The target is large ribosomal subunit protein bL28.

Target sequence: MSRRCELTAKGAQVGHKVSHSNIKTKRRFLPNLVNVTFLSDALGRPVRLRVSTNALKSVDHRGGLDGFLLKAKDAELSPKAVDIKRQIQKKKLTAELAALA

Starting nanobody, numbered sequentially along its chain: QVQLQESGGGLVQAGGSLRLSCAVSGSISYIYKLGWYRQAPGKQREFVASIFSDGSTDYRDSVKGRFTISRDNAKNTVYLQMNSLKPEDTAVYYCNALVEAYSDPGTLTYYWGQGTQVTVSS

Modelled complex:
């Protein structure tokens, strides 16, 4: 249970153990999965997910959690991430409709 | 409890340089990543650069070769050296940190600064 990325779908190999790359300044190694609290602009609240370090880099490149989820195909996302994406899409649609009314 | 304070923004002519600084303070057990984002009026916030705890860096393609991210671990400060500035670099630049606070061990949390304005005139 604790060994699955909650953002990206299975299929990317979670490859790296970083055990002894630099003893003194990088002793604090990160596992393949980390718990991360993101701030979702659309939802207006923190979103806590266990994610791979590769997924973190992808989130950065797409401008944060919301941008990442909105650009990703559902097949690339975990079931939990798809649910969050749908919540973001619903919030954005509701805001757009309110603006037209 | 973590605070980020940016400085170094301002007005500069195209082709000029600026150096942004961001001091990170608070009850921090570990800094995983420090970085910079920017947002121009009417546009979505975009990634600029990041530096990880192992010293590796990552850059938006449009700034590679012009911008350099660096950090001073003794001061918990991240820098963005911006050279060969262009009008399209005009934005509010936000410092960003992904850290483990003492109060929540085992979890990394994103923290954001308030932003510093960079204006590049042609």
């Amino acid at each position: 249970m604790s060994r699955r990325c909650e953002l990206t779908a299975k299929g990317a190999q979670v490859g790296h153990k970083v055990s002894h790359s630099n003893i003194k300044t990088k002793r604090r190694f990160l596992p393949n999965l980390v718990n991360v609290t993101f701030l979702s602009d659309a939802l207006g609240r923190p979103v806590r997910l266990r994610v791979s370090t590769n997924a973190l880099k992808s989130v950065d490149h797409r401008g944060g959690l919301d941008g990442f989820l909105l650009k990703a195909k559902d097949a690339e996302l975990s079931p939990k991430a798809v649910d969050i994406k749908r919540q973001i899409q619903k919030k954005k649609l509701t805001a757009e409709l309110a603006a037209l009314a | 409890q973590v605070q980020l304070q940016e400085s170094g923004g301002g007005l500069v002519q195209a082709g000029g340089s600026l150096r942004l600084s961001c001091a990170v303070s608070g009850s921090i057990s570990y800094i995983y990543k420090l970085g910079w984002y920017r947002q121009a009026p009417g546009k979505q916030r975009e990634f600029v650069a990041s530096i990880f705890s192992d010293g590796s860096t990552d850059y938006r393609d449009s700034v590679k070769g012009r911008f350099t991210i660096s950090r001073d671990n003794a001061k918990n400060t991240v820098y963005l050296q911006m050279n060969s500035l262009k009008p399209e670099d005009t934005a509010v630049y936000y410092c960003n940190a992904l850290v483990e606070a003492y109060s929540d061990p085992g979890t990394l949390t994103y923290y954001w600064g308030q932003g510093t304005q960079v204006t590049v005139s042609s």

Every structure and every verdict on binding here comes from a computed prediction of the interface, not from a measurement.

## Trial 1: positions 30 and 52

Replacing Y to I at position 30 in CDR1 and F to L at position 52 in CDR2 is predicted to be harmless but brings no gain, so the starting design remains the parent. Binder Y30 only grazes target R28, as F52 does target K57, and neither new side chain keeps a steady contact. These rings seem to contribute little in this pose.

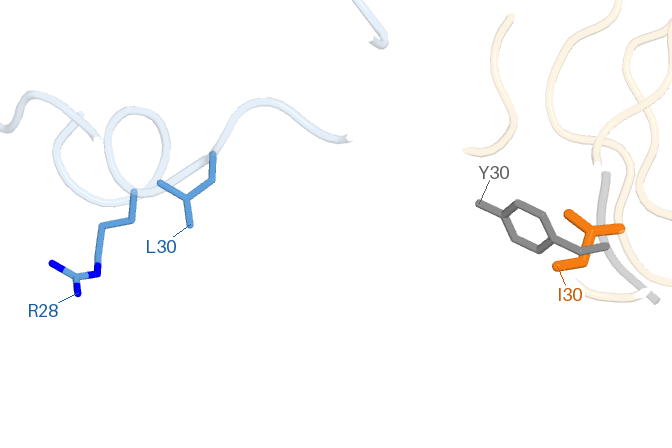
Y to I at position 30 is shown with the old side chain in gray, the new one in orange, and target R28 and L30 in blue. In every panel, a dashed line is a polar contact in that particular model; a bond that most other predictions lack is treated as absent in the text.

## Trial 2: positions 30 and 33

With Y to Q at position 30 and K to Y at position 33, both in CDR1, the variant is a poorer predicted binder and is dropped. The parent's K33 forms a salt bridge with target D60, which an uncharged tyrosine cannot reproduce. That loss is a plausible cause, though the variant has no reliable pose to inspect.

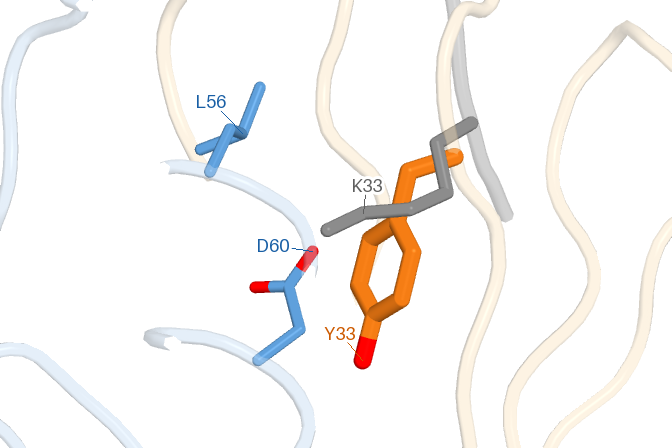
K to Y at position 33 is shown with target L56 and D60.

## Trial 3: positions 104 and 108

The CDR3 pair D to F at position 104 and L to I at position 108 is predicted to be harmful, and the parent stays. Binder D104 makes a salt bridge with target R48, while L108 rests against target V34 and forms backbone hydrogen bonds with the target strand at N35 and T37. Phenylalanine removes the charge and isoleucine reshapes the packing surface. Either could matter, and the variant cannot be placed with confidence.

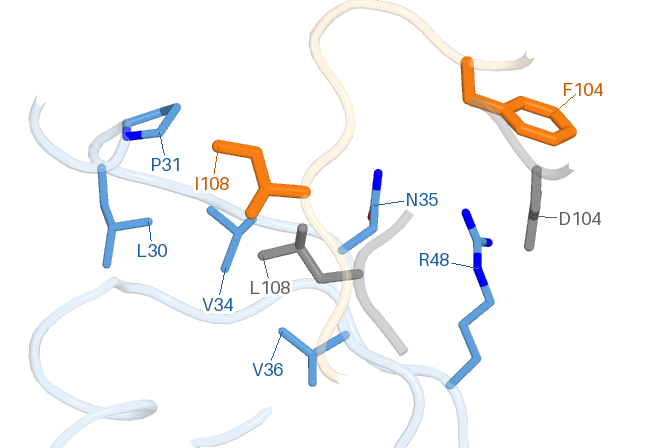
D to F at position 104 and L to I at position 108 appear with target V34, N35, V36 and R48.

## Trial 4: position 107

On its own, T to S at position 107 in CDR3 is predicted to be harmless, leaving the parent unchanged. Threonine lies against target N35 and R48 and hydrogen-bonds to the latter. Serine loses the packing but keeps the bond, suggesting that threonine's methyl group is dispensable.

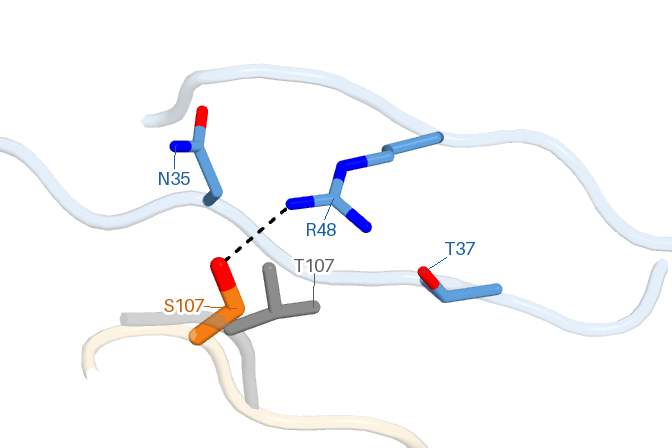
T to S at position 107 is shown with target N35, T37 and R48.

## Trial 5: positions 30 and 33

Combining Y to R at position 30 with K to Y at position 33 gives a poorer predicted binder, which is set aside. No dependable pose emerges. As in trial 2, the lysine that pairs with target D60 is gone, which strengthens the suspicion without separating it from the change at position 30.

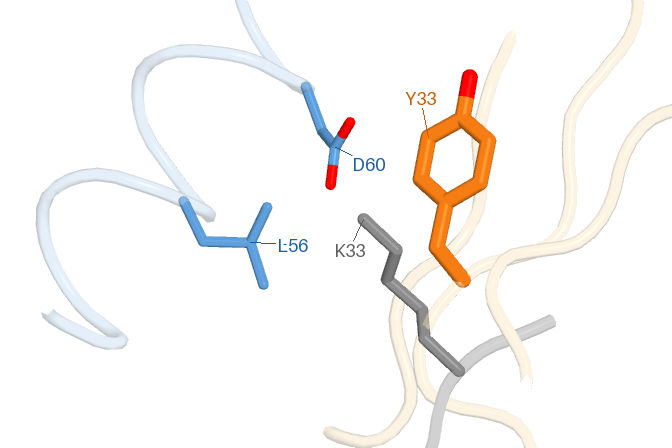
Target L56 and D60 are drawn beside K to Y at position 33.

## Trial 6: positions 108 and 110

Together, L to K at position 108 and Y to S at position 110 are predicted to be harmful and are not kept. The parent's Y110, in CDR3, covers target V36 and F38, pairs its backbone with target T37 and hydrogen-bonds to target D60. The variant's pose is uncertain, but removing that ring and putting a charge beside target V34 probably suits this nonpolar patch badly.

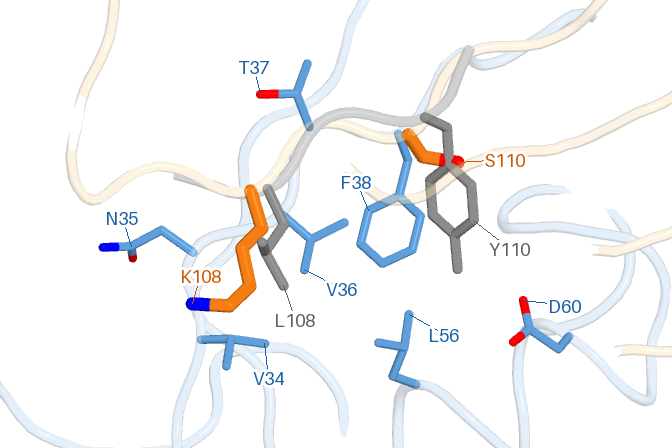
L to K at position 108 and Y to S at position 110 appear with target V34, V36, F38 and D60.

## Trial 7: position 102

The replacement Y to P at position 102 in CDR3 is predicted to be helpful, and this variant becomes the parent. Neither residue touches the target steadily, so direct contacts do not explain the gain. Binder Y37 acquires a hydrogen bond to the backbone of target D60, but that also appears in trial 1 without benefit. Proline may instead restrict the loop to a suitable shape.

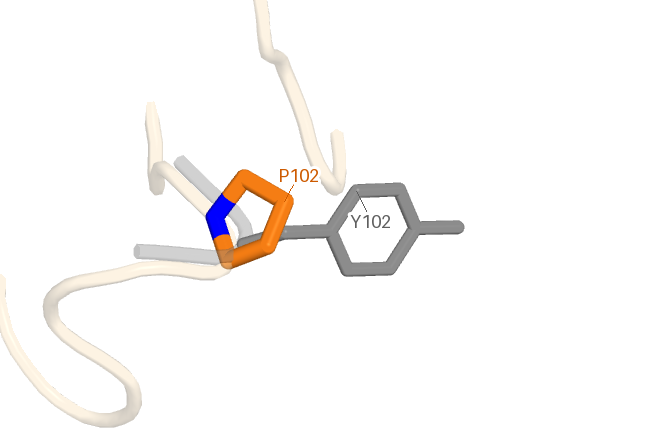
Y to P at position 102 is shown with no target residue near enough to draw.

## Trial 8: positions 56 and 107

With S to D at position 56 in CDR2 and T to S at position 107, the design is a better predicted binder, and both replacements carry forward. Binder position 56 goes from no steady contact to a salt bridge with target K57. Position 107 trades packing against target N35 for light contact with N35, T37 and R48.

The pose also shifts: binder Y32 gains contacts with target V34, T53 and L56, while binder Y37 loses its bond to the target D60 backbone and its packing on G63, and binder R45 loses its salt bridge with target D41. The new charge pair is a plausible contributor, but it is not tested alone.

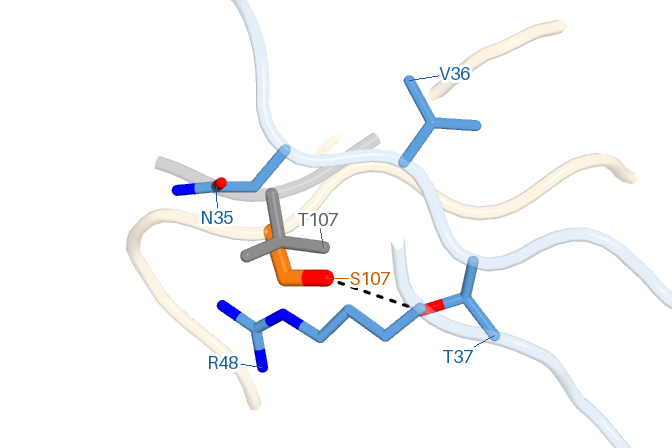
T to S at position 107 is drawn with target N35, V36, T37 and R48.

## Trial 9: positions 107 and 108

Introducing S to G at position 107 and L to W at position 108 makes a far poorer predicted binder, so the parent stands. Tryptophan keeps leucine's backbone bonds and its packing on target V34 and V36, and also reaches target L56. Position 107 stays in slight contact, but binder G106 loses a backbone hydrogen bond to target N35. A more flexible loop or an oversized ring might outweigh the added contact.

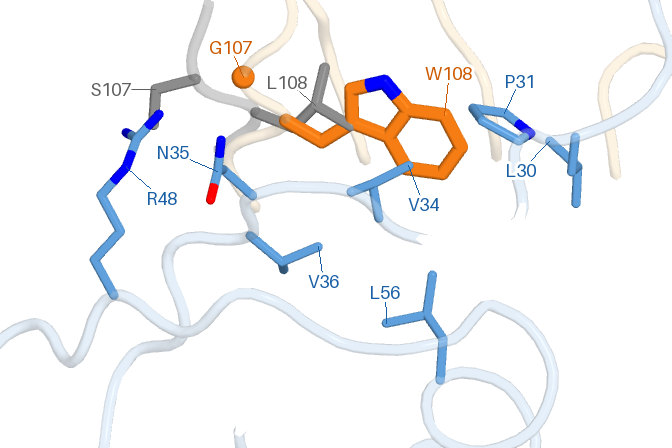
S to G at position 107 and L to W at position 108 appear with target V34, N35, V36, R48 and L56.

## Trial 10: positions 108 and 110

The pair L to R at position 108 and Y to V at position 110 is predicted to be very harmful and is discarded. Both new residues make backbone bonds to the target strand, and they still touch target V34 and F38 respectively, but both lose target V36. Binder Y32 also gives up the contacts it gains in trial 8. Backbone pairing apparently cannot make up for poorer nonpolar packing.

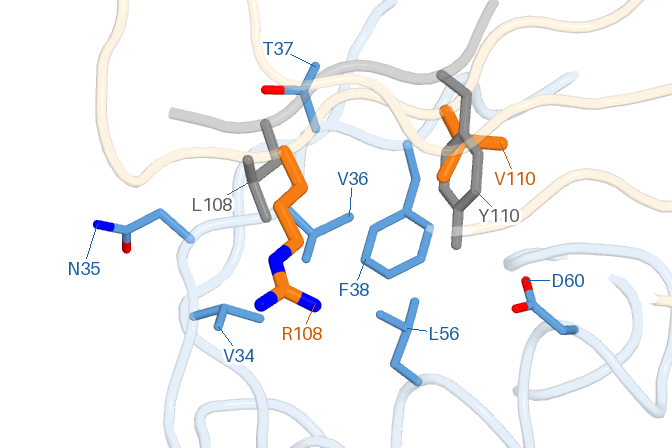
L to R at position 108 and Y to V at position 110 are shown with target V34, V36, T37 and F38.

## Trial 11: positions 58 and 108

A variant with D to Y at position 58 in CDR2 and L to M at position 108 is a much poorer predicted binder and is not adopted. Tyrosine still lies against target K57 but loses aspartate's packing and hydrogen bond with target H61. Methionine keeps target V34 and the backbone bonds but loses V36. The pose moves and binder F47 also leaves target H61, so the damage could arise at either site.

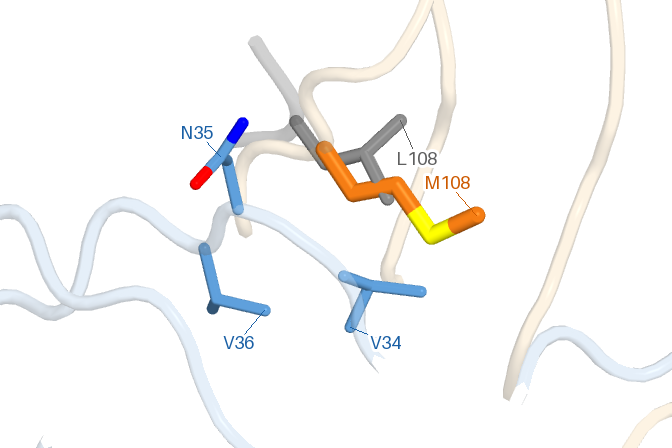
L to M at position 108 is shown with target V34, N35 and V36.

## Trial 12: positions 108 and 110

Making L to F at position 108 and Y to W at position 110 is predicted to be harmful, and the parent is retained. Phenylalanine holds target V34 and the backbone bonds but loses V36. Tryptophan merely brushes the surface around target V36 and F38, where tyrosine packs. Fit seems to matter more here than hydrophobic bulk.

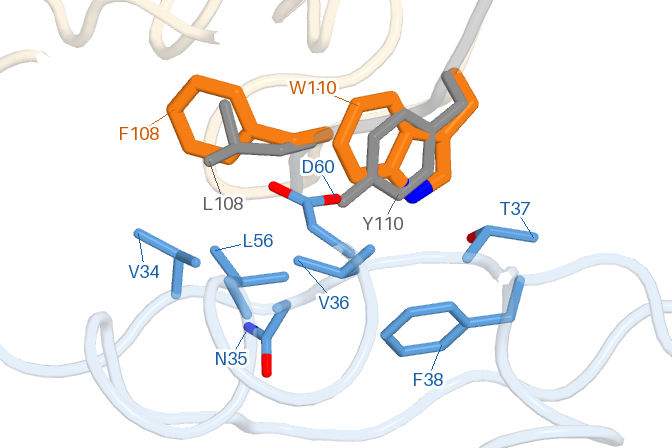
L to F at position 108 and Y to W at position 110 appear with target V34, V36 and F38, the old binder overlaid on the new pose.

## Trial 13: positions 33 and 98

K to R at position 33 with L to F at position 98 in CDR3 is predicted to be very harmful, and neither is kept. In the parent, K33 pairs with target D60 and L98 sits against target V36 and L56. The replacements preserve charge and nonpolar character respectively, so crowding by the larger side chains is a possibility, though there is no trustworthy pose to confirm it.

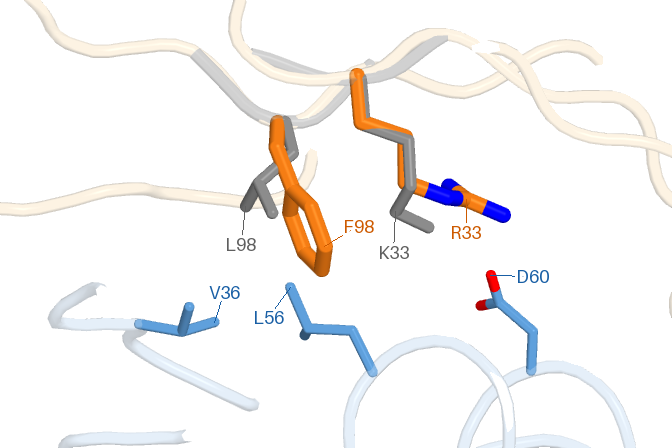
K to R at position 33 and L to F at position 98 appear with target V36, L56 and D60, the variant overlaid on the parent's pose.

## Trial 14: positions 59 and 107

The replacements Y to R at position 59 in CDR2 and S to A at position 107 are predicted to be harmless, without displacing the parent. Before and after, position 59 only skims target H61, and position 107 target N35 and R48. Such marginal contacts may explain the tolerance, even for losing the serine hydroxyl.

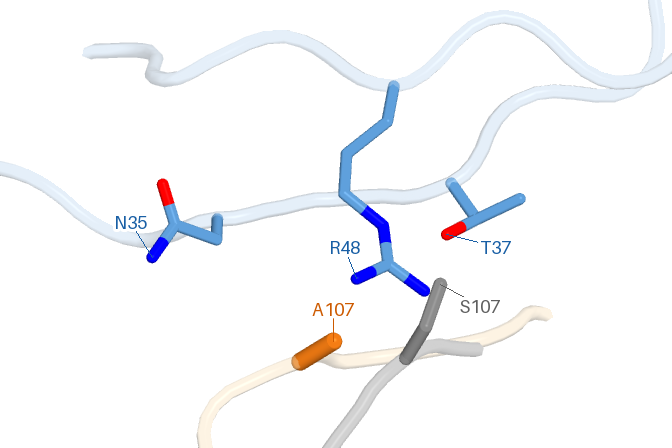
S to A at position 107 is shown with target N35, T37 and R48.

## Trial 15: positions 34 and 52

Combining L to N at position 34 in CDR1 with F to T at position 52 yields a better predicted binder, which becomes the parent. Binder position 34 has no steady target contact in either form, and threonine gives up the packing of F52 against target T53 and K57.

The pose shifts, moving binder Y32 from target V34, T53 and L56 to target L30. Framework Y37 again meets target G63, and framework R45 regains its salt bridge with target D41. The benefit is probably indirect and cannot be assigned to either replacement.

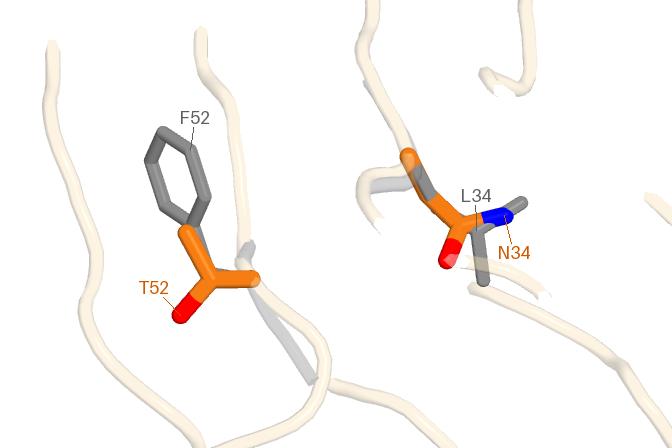
L to N at position 34 and F to T at position 52 appear with the old binder overlaid on the new pose and no target residue close enough to draw.

## Trial 16: position 108

Alone, L to I at position 108 is predicted to be harmful, so leucine stays. Isoleucine keeps the backbone bonds and the packing against target L30 and V34, and even adds V36, so the contacts do not explain the decline. Branching next to the backbone may fit this site less well.

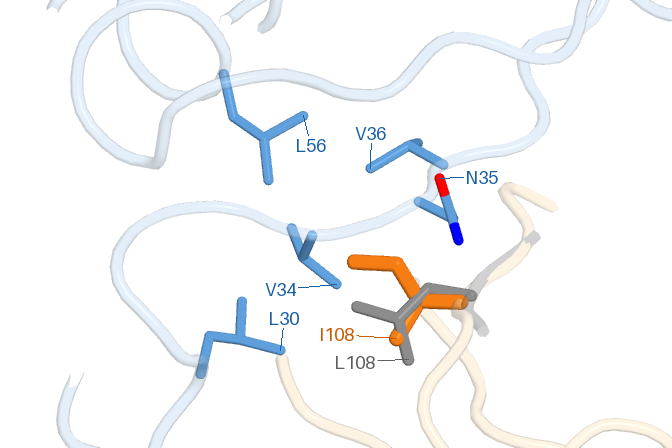
L to I at position 108 is shown with target L30, V34, N35, V36 and L56.

## The resulting design and what the target favors

The best design comes from trial 15 and is a far better predicted binder than the start, with a confidently modelled interface. It carries L to N at position 34, F to T at position 52, S to D at position 56, Y to P at position 102 and T to S at position 107.

Final sequence: QVQLQESGGGLVQAGGSLRLSCAVSGSISYIYKNGWYRQAPGKQREFVASITSDGDTDYRDSVKGRFTISRDNAKNTVYLQMNSLKPEDTAVYYCNALVEAPSDPGSLTYYWGQGTQVTVSS

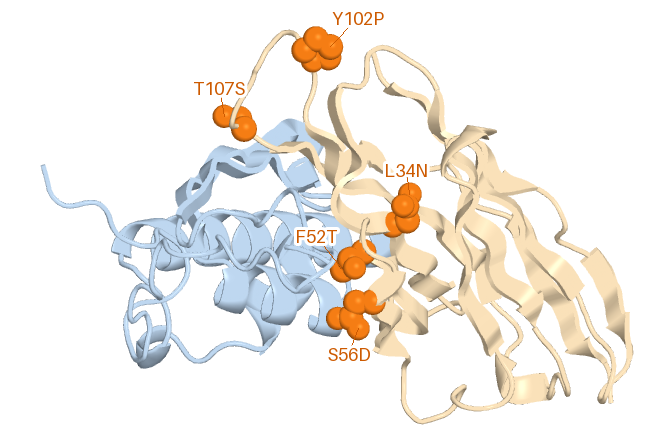
The final complex is shown with the target in pale blue, the binder in pale orange and the side chains that differ from the start as orange spheres.

The predictions favor a CDR3 that pairs its backbone with target N35 and T37 and fits the adjoining nonpolar surface: leucine at 108 against target L30 and V34, and tyrosine at 110 against target V36, F38 and L56, with a hydrogen bond to D60. Every variant altering position 108 fares worse, although only isoleucine is tested alone.

Around this core, the favored design matches charges, pairing binder K33 with target D60, R45 with target D41, E100 with target R28 and D104 with target R48, while binder D58 hydrogen-bonds to target H61. Position 107 tolerates threonine, serine or alanine.

The predicted gains come from outside the core, through proline at 102 and the paired replacements at 56 and 107 and at 34 and 52. The predictions argue against charge or extra bulk at 108 and, on the evidence of paired replacements only, against resizing binder Y110 or L98 or disturbing K33, D58 and D104.